# Shaping a minibinder against the YdaT domain

The target is a bacterial toxin YdaT domain-containing protein, with this sequence: MHSLAYQQGNKFSPTAMINQNRREPDSRALNIDGIRAAVRAWAADCRSREFVAALIVEEWRATGGTGLDIPTDSHRQMQKVFRWIDGDTEYAANNIRQLAPAIMSVLPLEYRNRLAPQNDTMSLIASALKECAEAKQAVLLDAPEHQKLKEVSEGIASLFRLMPEQVGPLMTMVTTMLGTM

The starting design is a 64-residue minibinder with three helices: SDEEEVQAAAMIVAGIALASVFLNPSYAEIKAEFDEGRRYLRENNMPLAEKILNEAERIYDALQ

This is the structural model for those sequences.
């Protein structure tokens, strides 16, 4: 048994909607400030900027990186990399863009999760599930009409905050579900 | 990419959440949708998305 919309002859499956609602090609614009924050947090938790810089440079070189003048001495590596991480010039940002594949490759998952655009993805997921549970409760308990509209609207809004670039796919999911009700 | 995986997990979670509000599914039906989502993510080599979906399921269960 694997479909949520099975008594109306057309099954709706959230997983099946992925192919219909695939994310449109986006600009792959890097979140430079997010990368800076993630690297700083990682280095703070390791208590060693030198260790973090060395891992980034090692990966950058191992994957064929060129065009950055990075010394072989680990202390000087740390000074240079973190000058760019802590800087705010376009030059520093461009150097981070060149390091970004290496940074993303070595950055532990905990810190990579902070790179969701402007929002903590797990926090938004938790909020969305909570708001939708409240919407479900308002419907099941037959709350006053105004309160049902409020709670369902808040549930839907929380999903749009979770997926701000996917409003079209979300609206398609909603209309599909309404069509099967 | 990690961004693609995050979006895939978010889409699955959003669909499950919407279904829970509009379709009044049983608990077993919801768990089956999480299982289906994990299967899809595994087949597409999306291990980060699979971890996100597992945590989302734990949150869902806590709200029951």
């Amino acid at each position: 048994m694997h479909s949520l919309a099975y008594q109306q002859g057309n099954k709706f499956s959230p997983t099946a909607m992925i192919n219909q609602n695939r994310r449109e090609p986006d600009s792959r614009a890097l979140n430079i400030d997010g990368i800076r924050a993630a690297v700083r947090a990682w280095a703070a938790d390791c208590r060693s900027r030198e260790f973090v810089a060395a891992l980034i440079v090692e990966e950058w070189r191992a994957t064929g990186g060129t065009g950055l003048d990075i010394p072989t001495d680990s202390h000087r590596q740390m000074q240079k990399v973190f000058r760019w991480i802590d800087g705010d010039t376009e030059y520093a940002a461009n150097n981070i863009r060149q390091l970004a594949p290496a940074i993303m490759s070595v950055l532990p998952l905990e810190y990579r999760n902070r790179l969701a655009p402007q929002n903590d993805t797990m926090s938004l997921i938790a909020s969305a599930l909570k708001e939708c549970a409240e919407a479900k409760q308002a419907v099941l308990l037959d709350a006053p009409e105004h309160q049902k509209l409020k709670e369902v609207s808040e549930g839907i809004a929380s999903l749009f905050r979770l997926m701000p670039e996917q409003v079209g796919p979300l609206m398609t999911m909603v209309t599909t579900m309404l069509g099967t009700m | 990419s990690d961004e693609e995986e995050v979006q895939a997990a978010a889409m699955i979670v959003a669909g499950i959440a919407l279904a829970s509000v509009f379709l009044n599914p049983s608990y077993a039906e919801i768990k089956a949708e999480f299982d289906e989502g994990r299967r899809y993510l595994r087949e597409n080599n999306m291990p980060l998305a699979e971890k996100i979906l597992n945590e989302a399921e734990r949150i869902y269960d806590a709200l029951q």

The site is a largely helical, hydrophobic surface of the target, including Ile125, Leu129, Cys132, Leu159, Leu162, Met173 and Met177, with polar residues such as Lys130, Lys136 and Gln166 nearby. The binder lays its first helix along this surface. Its third helix rests against the target's Met122, Ala126 and Leu129, and its second reaches the target's N-terminal region.

Every structure and outcome here is a computed prediction, and no binding measurements are involved. At each step, a script makes one or two substitutions in the current lead, the best design so far, and the variant is compared with that lead.

## The middle and far end of the first helix

The first step is Val21→Ile, and the variant is predicted to bind more tightly. The binder's Val21, late in the first helix, sits against the target's Cys132 and Ala135, and isoleucine keeps the same partners. Its extra carbon probably fills this nonpolar spot more completely, and it is also somewhat better suited to a helix than valine. Although the binder gives up contacts from Ile16 to target Pro14 and from Leu63 to target Lys130, this design becomes the current lead.

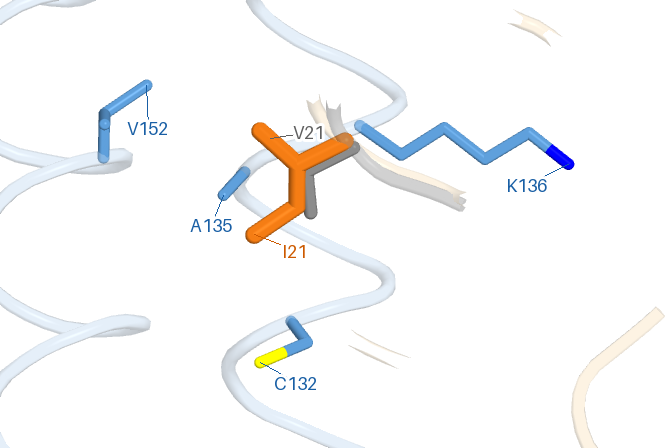
Val21→Ile beside target Cys132, Ala135, Lys136 and Val152, with the old side chain in gray, the new one in orange and target residues in blue. In every panel, a dashed line is a polar contact in that particular model; only those that persist from model to model count as bonds in the text.

Next come Ala14→Val and Ser20→Val together, and predicted affinity is far lower. Beforehand, the binder's Ala14 rests on target Leu159, while Ser20 only grazes Lys136. Afterward, the complex has no reliably predicted arrangement, so there are no new contacts to interpret. A branched side chain may crowd position 14, and two added valines may strain the helix, but neither substitution can be singled out. Both are dropped.

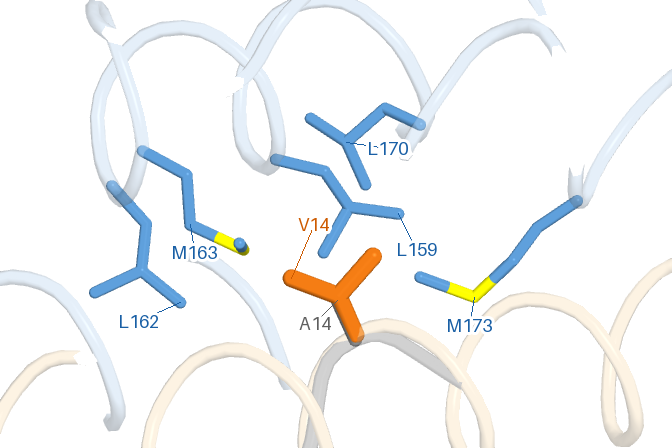
Ala14→Val, with the variant overlaid on the earlier pose, near target Leu159, Leu162, Met163, Leu170 and Met173.

With Gly15→Arg and Ser20→Asp, predicted binding is improved. Gly15, midway along the first helix, hardly reaches the target's Met173 and Met177, whereas arginine lies against Met173, presumably using the nonpolar stem of its side chain. Replacing glycine may also steady the helix. Asp20 turns serine's glancing contact with target Lys136 into close packing and a salt bridge. The binder shifts as well, bringing its Ala17 against target Leu159. The gain belongs to the pair, and both enter the current lead.

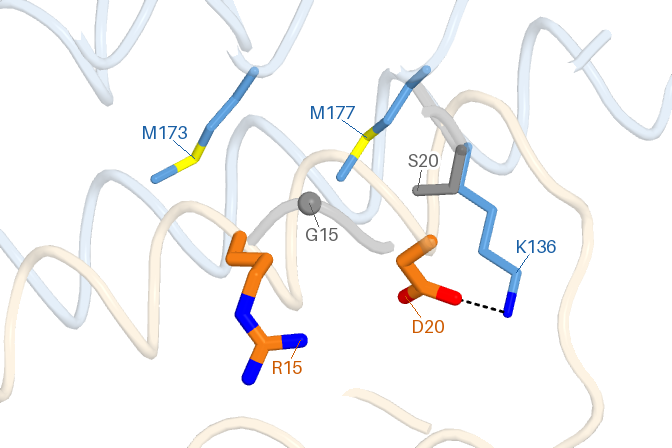
Gly15→Arg and Ser20→Asp, shown with target Lys136, Met173 and Met177.

## The two ends of the first helix

Asp2→Glu combined with Met11→Asn is predicted to destabilize the complex. In the current lead, Asp2 has no lasting contact with the target, and glutamate only brushes Gln118. The binder's Met11, however, lies against target Met163, Gln166 and Met173. Asparagine keeps Met163 and forms a hydrogen bond to Gln166, but no longer reaches Met173. The binder moves, picking up some contacts elsewhere while its Ala10 leaves target Met163. A plausible reading is that the hydrogen bond does not repay the lost hydrophobic packing, though the change at position 2 could contribute. Neither is kept.

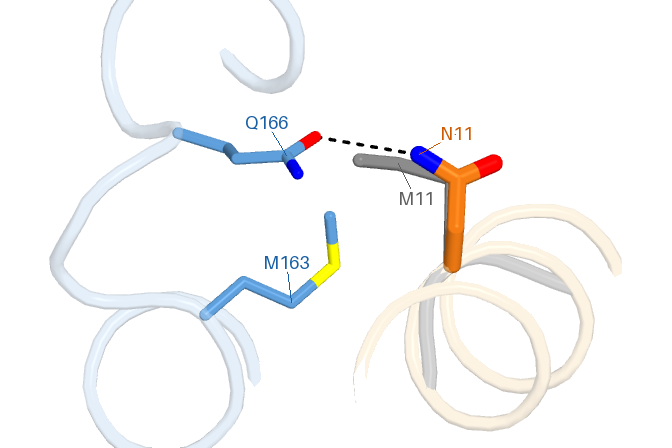
Met11→Asn near target Met163 and Gln166, with the old binder overlaid on the new pose.

After Val6→Ile, predicted binding is essentially unchanged. Valine, early in the binder's first helix, touches target Thr121, and isoleucine reaches Pro117 as well. The same added carbon that helped at position 21 earns nothing clear here, perhaps because this spot is nearer the edge of the interface. Val6 stays.

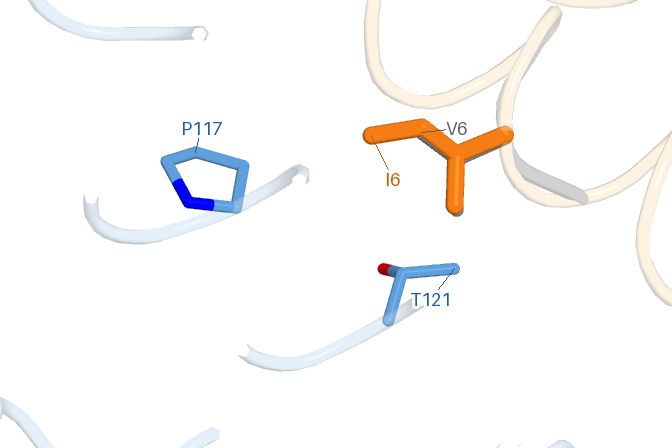
Val6→Ile beside target Pro117 and Thr121, with the old binder overlaid on the new pose.

The following step pairs Ala19→Lys with Asn24→Asp, and the result is predicted to bind more weakly. Binder position 19 rests against target Met177 with either side chain. Position 24, in the loop just past the first helix, only skims Leu140 in both designs. The contacts therefore do not explain the loss, although both substitutions put a charge near a hydrophobic target residue without giving it a partner there. The current lead is retained.

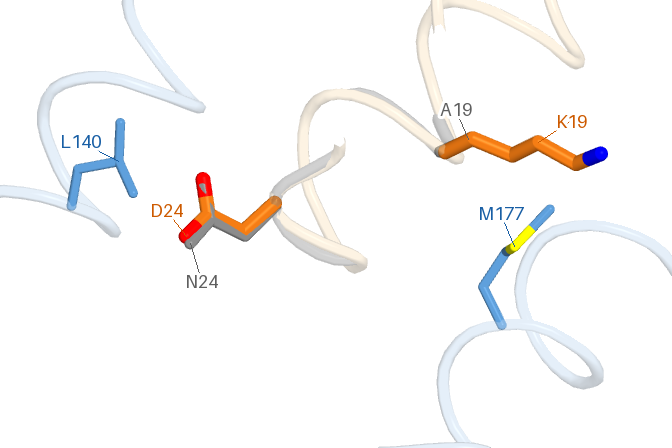
Ala19→Lys and Asn24→Asp near target Leu140 and Met177, with the old binder overlaid on the new pose.

Ser1→Asn and Gln7→Thr leave predicted affinity about where it was. The binder's first residue makes no sustained contact as serine or asparagine. Gln7 lightly touches target Met163 and Gln166, while threonine settles against Gln166 as the pose shifts. This end of the binder seems to tolerate these polar exchanges, but they are not carried forward.

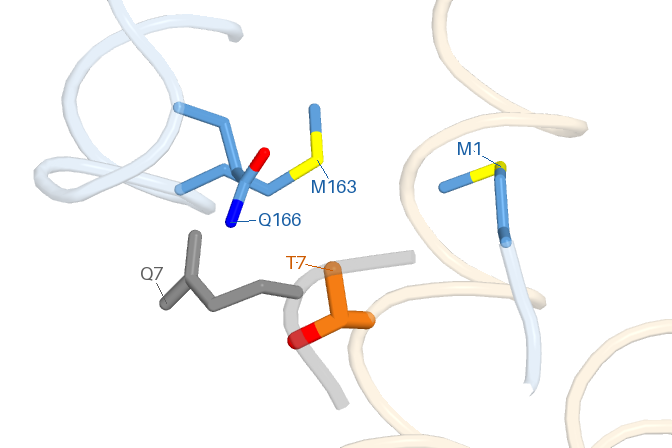
Gln7→Thr, shown with target Met1, Met163 and Gln166.

## The surface around the target's Cys132 and Lys136

Asp20→Ile, made alone, is predicted to destabilize the complex substantially. Isoleucine still lies against target Lys136, but it cannot form aspartate's salt bridge. Elsewhere, the binder's Phe22 loses target Val152, while Val13 gains Ile125 and Leu63 gains Lys130. This step isolates position 20 and suggests that pairing with the lysine's charge is worth much more than covering its stem. The earlier variant containing Val20 fits that view, though it carried another substitution. Asp20 remains.

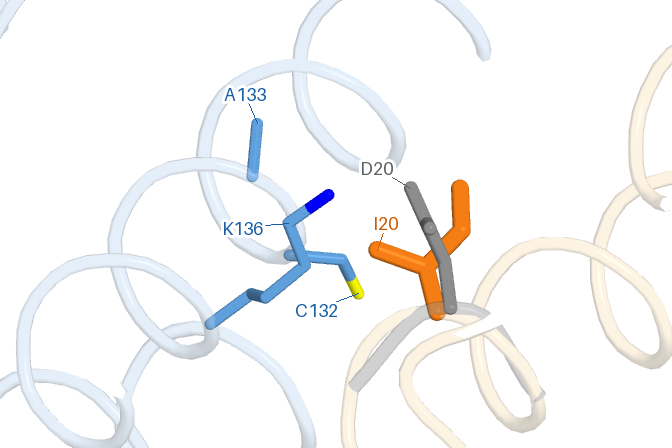
Asp20→Ile beside target Cys132, Ala133 and Lys136, with the old binder overlaid on the new pose.

With Ala17→Phe, predicted binding is sharply reduced. The binder's alanine sits against target Cys132 and Leu159, in the middle of the contact face. Phenylalanine keeps Leu159 but leaves Cys132 for Ile125 and Leu129. The binder shifts, its Val13 moving from target Leu129 to Ile125 and its Tyr60 meeting Leu129. The ring is probably too large to let the helix sit as before, despite being chemically suited to its hydrophobic neighbors. The current lead keeps alanine.

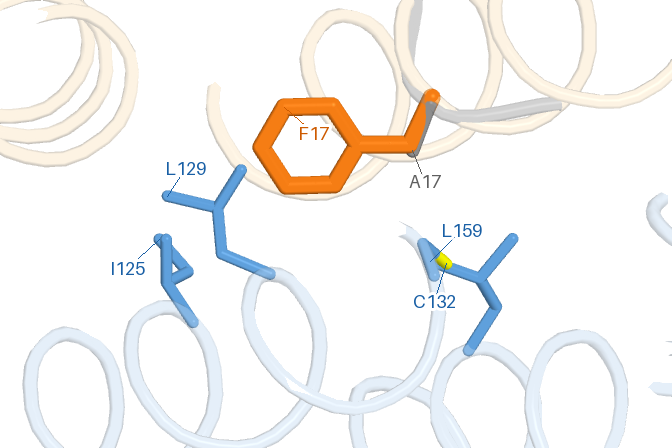
Ala17→Phe among target Ile125, Leu129, Cys132 and Leu159, with the old binder overlaid on the new pose.

## The patch beside the target's C-terminus

Predicted affinity is lower when Gln7→Val and Phe22→Val are made together. Valine at binder position 7 meets target Gln166, much as threonine did. Phe22, near the end of the first helix, spans the target's Val152, Met177, Leu178 and Met181, and valine retains only Met177 and Leu178. In the shifted pose, the binder's Met11 also loses Gln166 and Met173, and Ala17 loses Leu159. Since the similarly shaped threonine was tolerated at position 7, removing the ring is the likelier cause. Both substitutions are discarded.

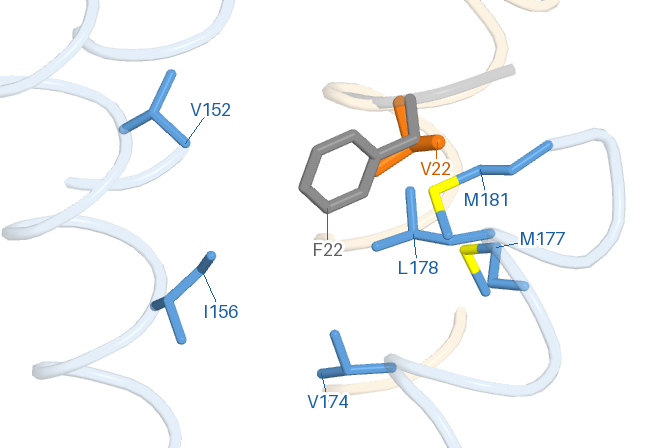
Phe22→Val, shown with target Val152, Ile156, Val174, Met177, Leu178 and Met181.

The variant carrying Phe22→Glu and Leu48→Ile is predicted to bind much more weakly. Position 48, in the binder's third helix, has no stable target contact either way. Glutamate at 22 keeps only Met181 of the ring's partners, as might be expected of a charge placed against a hydrophobic patch. The binder moves so that its Asn24 meets target Leu140 and hydrogen-bonds to Lys136, while Met11 loses Gln166, Ala17 loses Leu159 and Leu18 loses Met173. Position 22 is the main suspect, although Ile48 could affect the binder's own fold. The current lead stands.

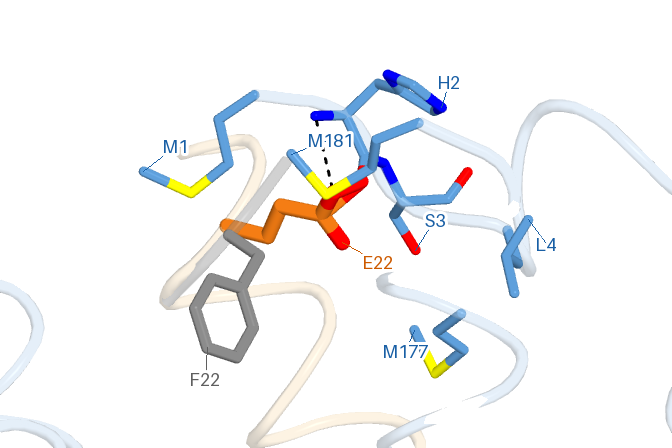
Phe22→Glu with target Met1, His2, Ser3, Leu4, Met177 and Met181, the old binder overlaid on the new pose.

## Across the interface: first helix, loop and third helix

Ala10→Lys is predicted to stabilize the complex. Alanine, in the binder's first helix, touches target Leu162 and Met163. Lysine keeps both, extends to Thr121 and donates a hydrogen bond to the backbone of Leu162, with some movement of the binder. Its flexible carbon chain can lie along nonpolar surface while its amino group reaches a carbonyl, which probably explains the gain. Lys10 joins the current lead.

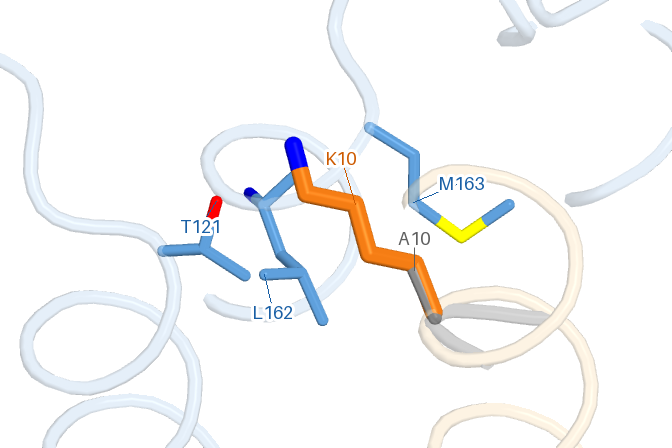
Ala10→Lys beside target Thr121, Leu162 and Met163, with the old binder overlaid on the new pose.

For Pro25→Leu together with Leu63→Phe, predicted binding is reduced. The binder's Pro25, in the loop after the first helix, makes only faint contact with target Lys136, while leucine forms a backbone hydrogen bond to it. At the end of the third helix, phenylalanine touches the same target residues as Leu63, namely Leu129 and Lys130. The pose shifts, and binder Ile52 leaves target Met122. Either substitution could be responsible, and neither is adopted.

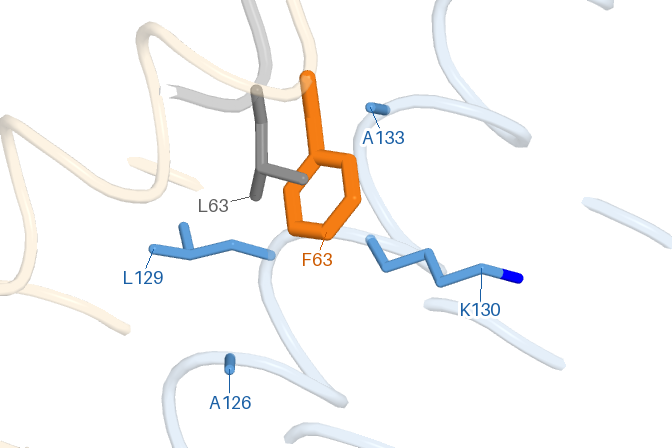
Leu63→Phe, shown with target Ala126, Leu129, Lys130 and Ala133.

Pro25→Ala on its own is predicted to bind more weakly as well. Like leucine, alanine gains a backbone hydrogen bond to target Lys136, and the binder again moves. The contacts alone do not account for the decline. Proline restricts the backbone, so it may hold the loop in a useful shape, an inference that fits both replacements. Pro25 is kept.

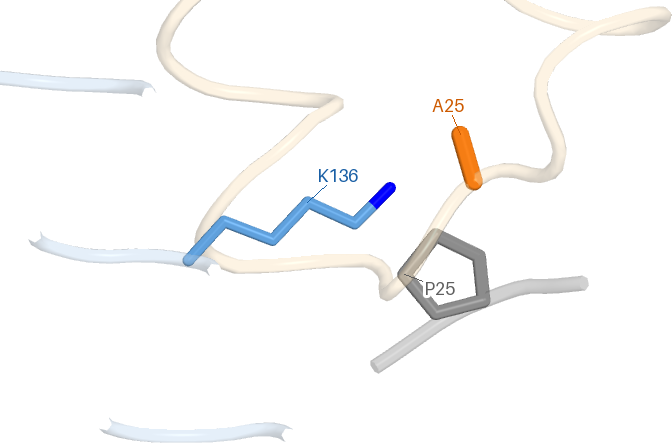
Pro25→Ala beside target Lys136.

Combining Phe22→Met with Glu55→Ile gives a much lower predicted affinity. In the current lead, the binder's Phe22 also reaches target Ile156. Methionine keeps Met177, Leu178 and Met181 but loses both Val152 and Ile156. In the third helix, position 55 lies against target Met122 as either glutamate or isoleucine. As the pose shifts, binder Met11 gains Pro169 and Ala17 loses Leu159. A flexible chain may be a poor stand-in for the broad ring, but the variant with the smaller valine suffered less, so Ile55 may share the blame. The pair is rejected.

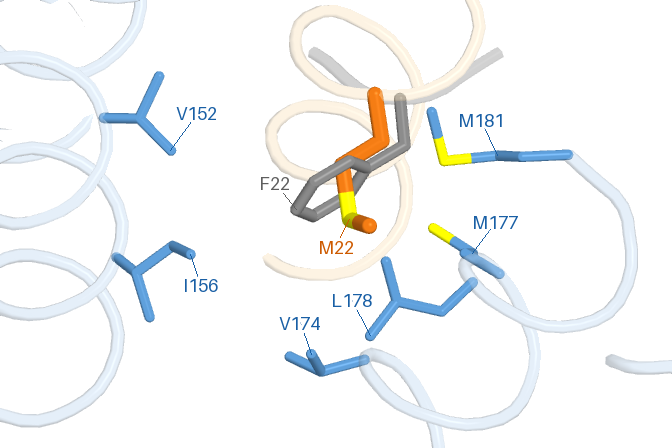
Phe22→Met, shown with target Val152, Ile156, Val174, Met177, Leu178 and Met181.

## What this target wants from a binder

The best design overall carries Ala10→Lys, Gly15→Arg, Ser20→Asp and Val21→Ile. It has a confidently modelled interface and is predicted to bind far more tightly than the starting design.

Its sequence is: SDEEEVQAAKMIVARIALADIFLNPSYAEIKAEFDEGRRYLRENNMPLAEKILNEAERIYDALQ

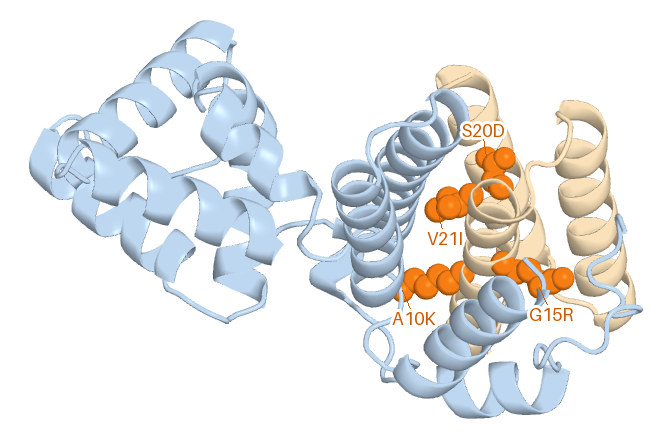
The whole final complex, with the target in pale blue, the binder in pale orange and the side chains that differ from the start as orange spheres.

The predictions favor a first helix whose hydrophobic face closely matches the target's shape. On the binder, that means Met11 against Met163 and Met173, Ile21 against Cys132 and Ala135, and a broad aromatic ring at 22 spanning Val152, Ile156, Met177, Leu178 and Met181. Every replacement of Phe22 came with a second substitution, but all reached less of that patch and all lowered predicted affinity. Position 17 favors a small side chain, and position 14 may too. Binder Leu18 and the third helix's Ile52 and Ile59 supply further nonpolar contacts, though they were never varied.

Charged side chains are favored where they have a specific fit: binder Asp20 pairs with target Lys136, and Lys10 reaches the backbone of target Leu162. Arg15 lies along the target's Leu4, Met173 and Met177, but its own contribution was not isolated. The binder's loop favors proline at 25.

The predictions argue against bulk at 17, a nonpolar residue at 20 and, less certainly, short or polar replacements at 11 and 22 or unpartnered charges at 19 and 24. They also caution against chasing contacts for their own sake, since several variants gain a hydrogen bond and are still predicted to bind more weakly.